# Shaping a nanobody against an archaeal lipoate–protein ligase

A phenylalanine on a β-strand is the landmark of this site on lipoate–protein ligase from an Altiarchaeota archaeon. Around it lie a valine, a threonine, a histidine and several charged side chains. All structures and binding changes described here come from computation, and none has been observed experimentally.

Target sequence: MELHEVDHKVPNGKLIRIKAALMGNSIQQITITGDFFLHPEERIVELERVLVGYEVDERKITSITNRILSGTTMVGISSNELTKAIMKLRSI

Starting nanobody: DVQLVESGGGLVQPGGSLRLSCAASESILSLKYVAWYRQGPGEQRELVAVILGNGITYYADSVKGRFTISRDNAKNMVYLLMSNLRPEDTAVYYCNRSSLGPWGQGTQVTVSS

This is the structural model for those sequences.
């Protein structure tokens, strides 16, 4: 079990911080925080929950993030930038 | 831990203006954002406007061009200036730092001739 923390600054936007526990390339736990606005807030919690058990794979992460965050209001971030932040977890 | 209290609601005619206030119990500089929501009769609470700590704002489509959110850091206040009000803007208005609650009492805005 490897612990990771990555920061992703959105150009002209806000900071996204990802804290995750990985087993190999598989997400065991993930927390997404930052100084952005996302409404309804519950969608971030849902995204954190759904990502557990998936590998850090761009196609899968993009698909999940887009699906869970569909219809949300985001200020200072976007689904694409959040995917980029999560993909920073992929092995050094 | 920061308490937010809404005020400034009232009865106004269509086309009128009203300024709502959101008073914070301590410095708003520590808040990532403050948002205004509203709940009309029989409706779910909906997002109206947001101001982030760095001044970035967002407005729901239904209020763009008519409402302005602003903040006064020295007074620990966030304001919602509502112009060209319509009957559809009738609602209880809430300010909050989280859509998960807890919610205050809100302030009633009624737009009626």

Numbering is sequential along each chain, not by an antibody scheme. The phenylalanine is target F37, and binder Y33, L47 and V50 rest against it. The binder's CDR2 covers target K14, T73 and V75, while CDR3 reaches target E41 on a helix. Every replacement is in the binder, and each mutant is compared with the reference, the best design so far, initially the starting nanobody.

## 1. L52R+Y58V

L52R+Y58V is computed to be strongly unfavorable. In the reference's CDR2, L52 lies against target K14 and V75, and binder Y58 against target T73 and V75. The mutant cannot be placed reliably on the target. An arginine beside a lysine may be repelled, but the two replacements cannot be judged separately.

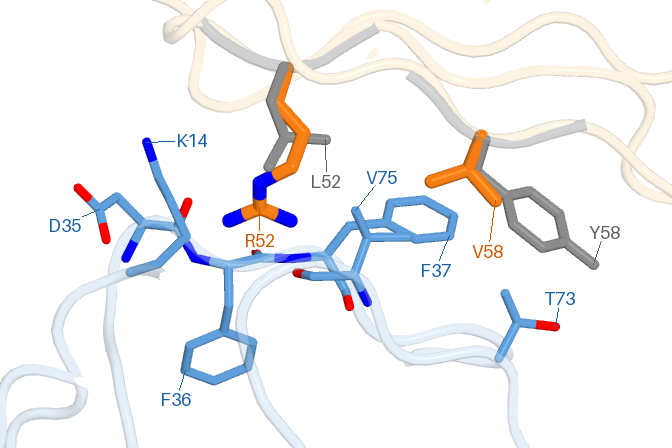
L52R+Y58V laid onto the reference pose, with old side chains gray, new ones orange, and target residues, including K14, T73 and V75, blue. Only one of the repeated predictions is pictured each time, with dashes for its possible hydrogen bonds; the description keeps to bonds found in a majority of the models.

## 2. L52V+L100I

The computed effect of L52V+L100I is unfavorable. Binder L100, in CDR3, normally leans on target E41 and E42. Both leucines become β-branched residues, which may fit their surfaces less well, though the mutant has no dependable pose to confirm this.

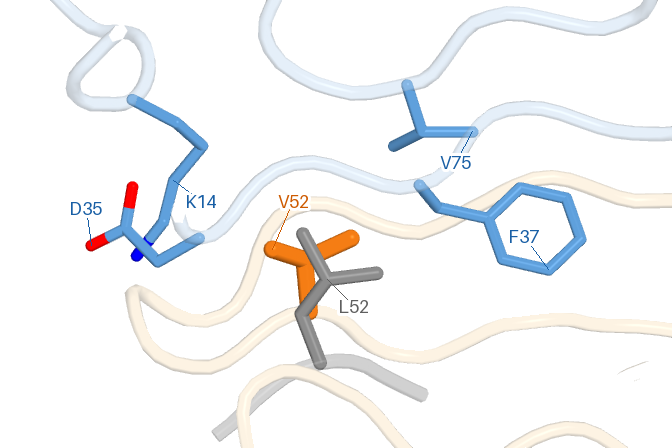
L52V near target K14, D35, F37 and V75.

## 3. Y33H

Y33H is computed to be neutral, so the reference keeps its tyrosine. Histidine at this CDR1 position still rests on target F37. Elsewhere, binder A35 gains contact with that ring, and binder K32 loses its hydrogen bond to the backbone of target G34. A smaller aromatic ring seems an adequate substitute.

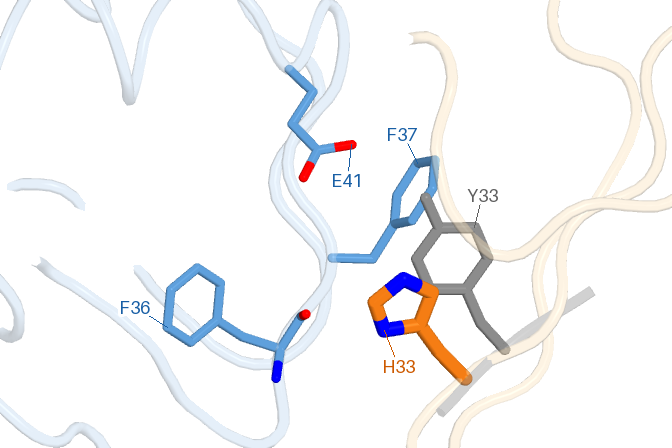
Y33H with target F36, F37 and E41.

## 4. A35G+I56K

Together, A35G+I56K are computed to be unfavorable. Binder A35 in CDR1 only grazes target F37, as binder I56 in CDR2 does target V75. Such light contacts explain little, and the mutant's position on the target is uncertain.

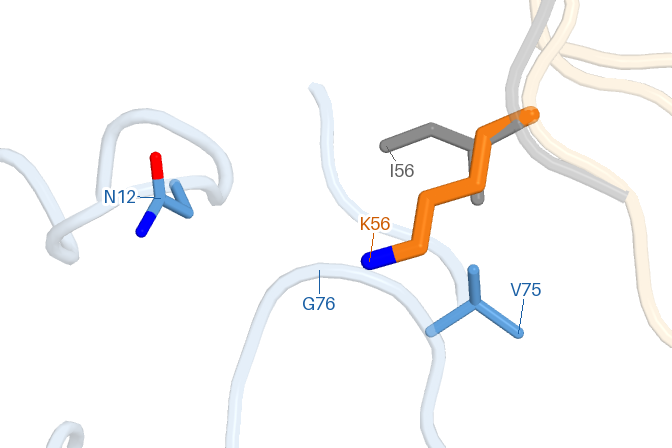
I56K beside target N12, V75 and G76.

## 5. N54H

N54H makes essentially no computed difference and is not kept. The CDR2 histidine lies against target K14 as the asparagine does, although binder L52 loses its contact with that lysine. The ring brings no evident advantage.

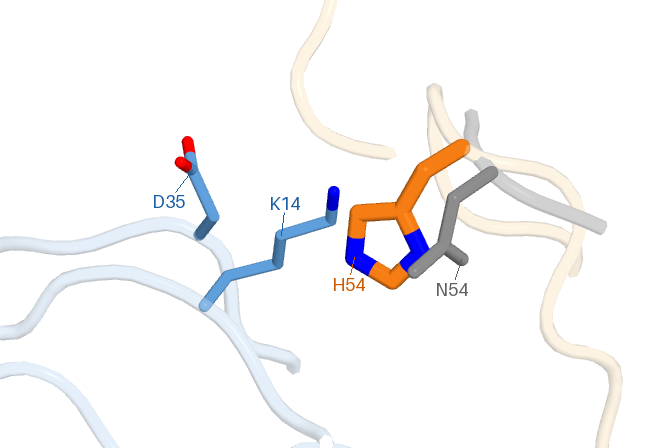
N54H with target K14 and D35.

## 6. Y33L

Y33L is computed to be unfavorable. The tyrosine that meets target F37 is gone, and no trustworthy pose emerges. Since histidine is tolerated and leucine is not, a flat ring may matter more here than hydrophobicity alone.

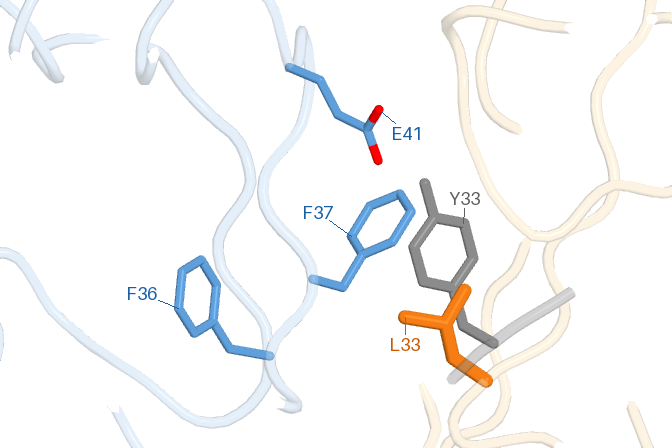
Y33L near target F36, F37 and E41.

## 7. Y58R

For Y58R, the computed change is unfavorable. The tyrosine covers target T73 and V75, a small uncharged patch that may be a poor home for a long, charged arginine. The new contacts are unknown because the complex is not modelled with confidence.

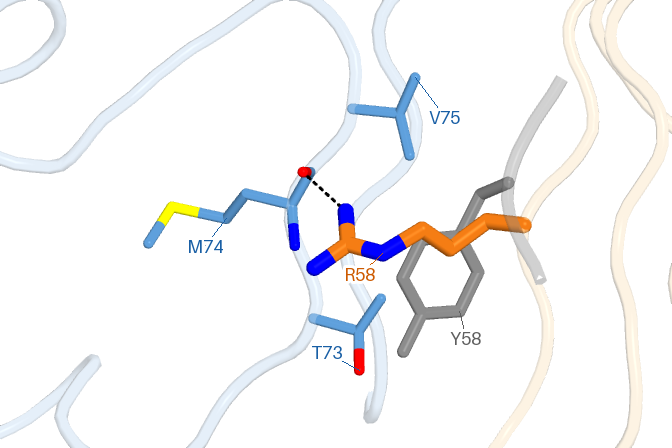
Y58R beside target T73, M74 and V75.

## 8. V50I

V50I comes out unfavorable in the computation. This CDR2 valine sits directly against target F37, and isoleucine adds just one methylene group. The mutant has no reliable pose, but the result suggests little spare room beside the ring.

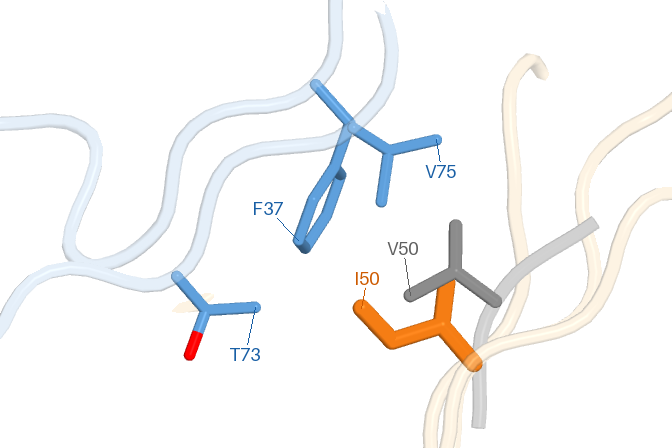
V50I with target F37, T73 and V75.

## 9. Y33Q

Y33Q is computed to be unfavorable, with no well-defined placement. Glutamine offers polar groups, as histidine does, but no aromatic surface for target F37. That strengthens the case for a ring at binder position 33.

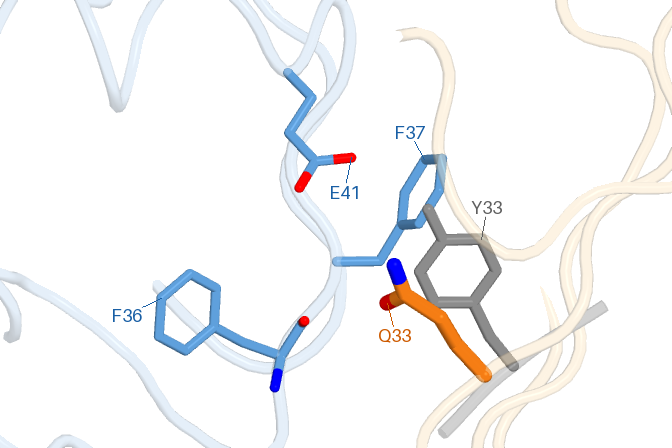
Y33Q alongside target F36, F37 and E41.

## 10. S99Q

S99Q is computed to be favorable and becomes the reference. The CDR3 serine hydrogen-bonds to target E41 through its own backbone. Glutamine instead lies against target F37, H39 and E41, hydrogen-bonding to H39 and to the target backbone at L38 and E41.

Binder Y37 loses its contact with target H39, and binder S98 its hydrogen bond to target E41. The longer side chain apparently more than repays these losses, probably because its amide can both donate and accept hydrogen bonds at a distance serine cannot reach.

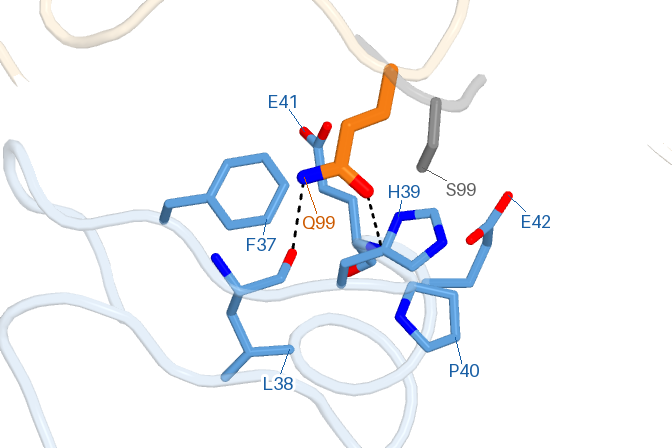
S99Q among target F37, L38, H39, P40, E41 and E42.

## 11. G53N+I56L

The pair G53N+I56L is computed to be favorable, and both join S99Q in the reference. In CDR2, G53 has no steady target contact, whereas N53 hydrogen-bonds to target K14. Binder I56 only brushes target N12 and V75, whereas the leucine settles against V75. Either the polar contact or the hydrophobic one could account for the gain, and both may contribute.

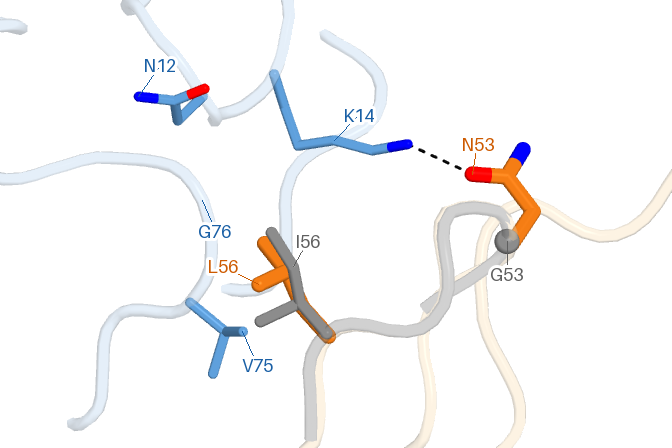
G53N+I56L with target N12, K14, V75 and G76.

## 12. K32Q+L52I

K32Q+L52I gives a strongly unfavorable computed result, and the nanobody adopts a different pose. Binder K32, in CDR1, contacts target D35 and hydrogen-bonds to the backbone of target G34. The glutamine merely skims another patch, around target K14 and V75. Binder I52 keeps the leucine's contact with target V75 but loses K14.

All the mutants that replace L52 so far fare poorly, which hints that leucine's shape matters, although each also carries a second replacement.

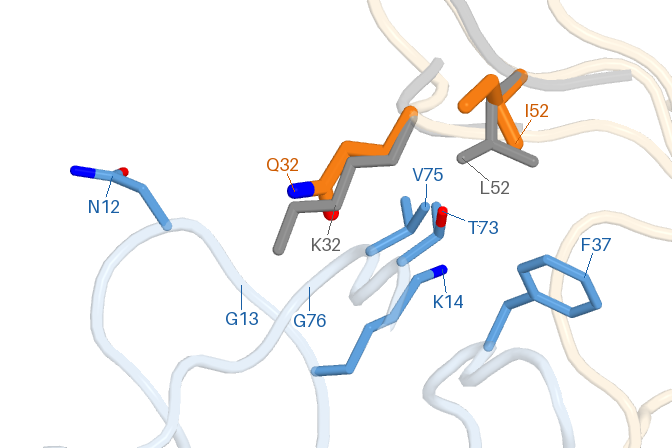
K32Q+L52I with the old binder laid onto the new pose, near target residues including N12, K14, F37 and V75.

## 13. N54S+L56D

N54S+L56D is computed to be unfavorable. Binder D56 forms a salt bridge with target K14, but the leucine's packing against target V75 is gone, and binder S54 hardly reaches the lysine. Binder N53 also loses its hydrogen bond to target K14, and binder K32 its contact with target D35.

New CDR3 contacts with target E41 and E42 do not make up the difference. A salt bridge may be a poor trade when it displaces both packing and an existing hydrogen bond.

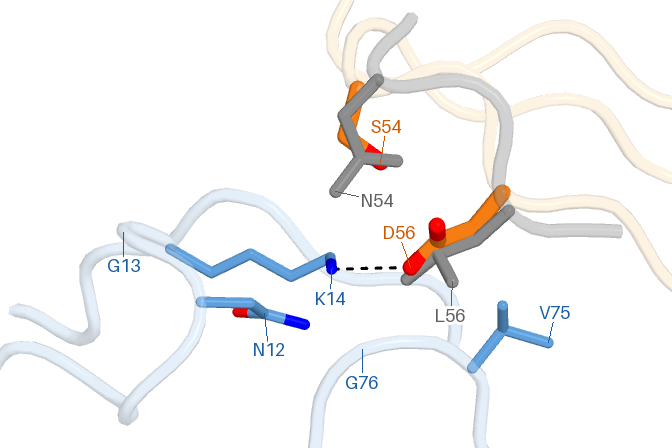
N54S+L56D near target N12, G13, K14, V75 and G76.

## 14. Y33K

The computation finds Y33K unfavorable. The lysine still touches target F37 and adds a hydrogen bond to the backbone of target F36, while binder A35 gains contact with F37. However, binder K32 loses its bond to target G34, and binder L56 its packing on target V75. As with leucine and glutamine, the missing ring is a plausible cause.

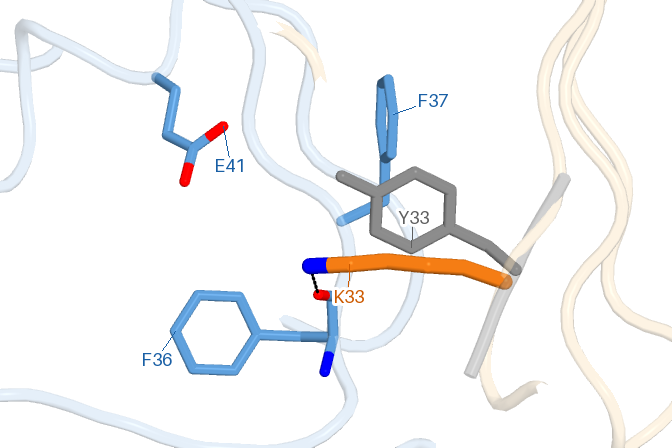
Y33K with target F36, F37 and E41.

## 15. V50F

V50F is computed to be strongly unfavorable, and no credible pose remains. Where valine fits against target F37, isoleucine is harmful and the much larger phenylalanine is very harmful. Crowding is the simplest reading of both results.

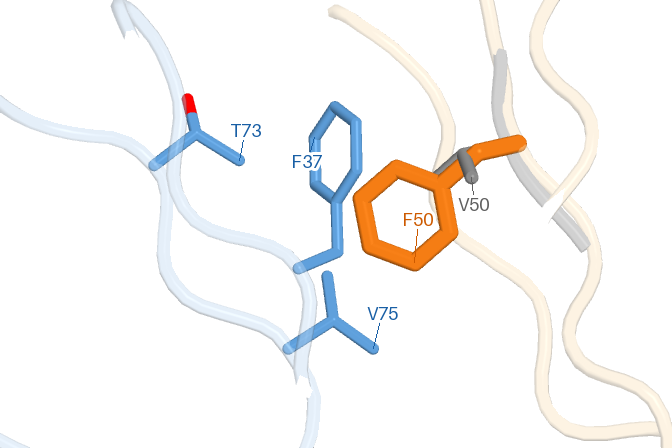
V50F laid onto the reference pose, with target F37, T73 and V75.

## 16. Y58S

Y58S is computed to be favorable and is carried forward. The tyrosine lies across target T73 and V75, which serine scarcely touches, so the contacts do not explain the gain. Given the arginine result on an earlier reference, this position may simply be better served by a small, uncharged residue.

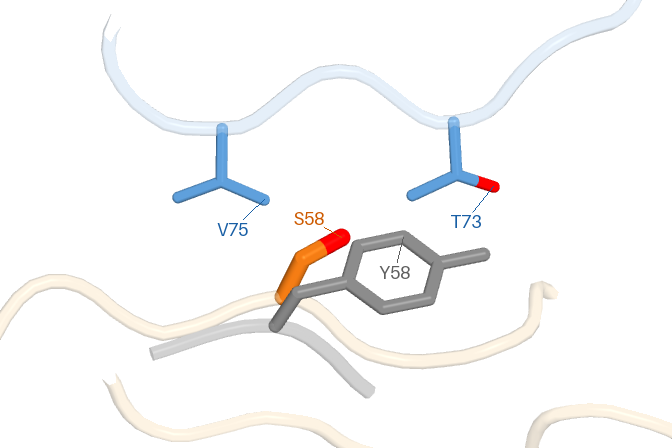
Y58S beside target T73 and V75.

## 17. K32I+S58G

The computed outcome of K32I+S58G is favorable, and both replacements enter the reference. Binder I32 keeps the contact with target D35 but gives up the lysine's hydrogen bond to target G34. Binder G58 only grazes target V75, where serine also brushes T73. No new contact accounts for the improvement, and neither replacement can be credited alone.

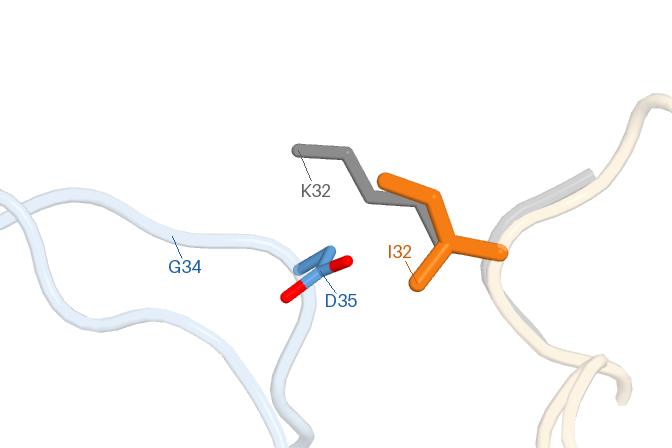
K32I with target G34 and D35.

## The best design

The best design carries K32I+G53N+I56L+Y58G+S99Q. It is computed to be far more favorable than the starting nanobody, and its interface is predicted with confidence.

Final sequence: DVQLVESGGGLVQPGGSLRLSCAASESILSLIYVAWYRQGPGEQRELVAVILNNGLTGYADSVKGRFTISRDNAKNMVYLLMSNLRPEDTAVYYCNRSQLGPWGQGTQVTVSS

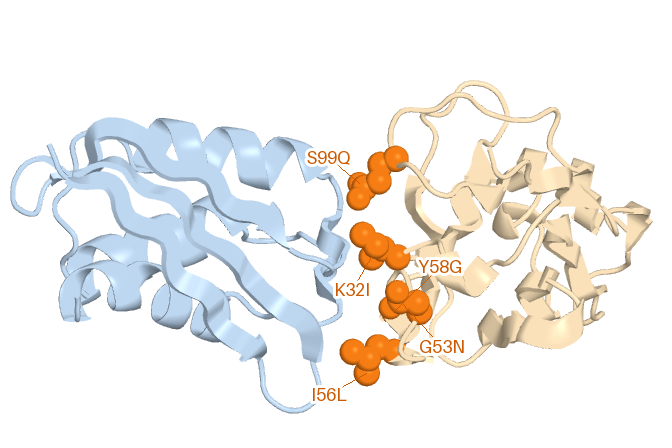
The whole final complex, with the target pale blue, the binder pale orange, and side chains that differ from the start as orange spheres.

## What this target wants from a binder

The predictions favor a close fit around target F37, made by an aromatic ring at binder position 33, a compact valine at 50 and the framework leucine at 47, which is never varied. Beside it, they favor glutamine at binder position 99, hydrogen-bonding to target H39 and the neighboring backbone.

Over target K14 and V75, the preferred binder has leucines at 52 and 56 for packing, with asparagines at 53 and 54 meeting the lysine, although most of this evidence comes from paired replacements. Binder position 58 does best when small, and isoleucine at 32 is compatible with contact to target D35.

The predictions argue against extra bulk at binder position 50, non-aromatic residues at 33 and arginine at 58. More tentatively, they discourage replacing binder L52 or putting a charge at 56, even one that forms a salt bridge.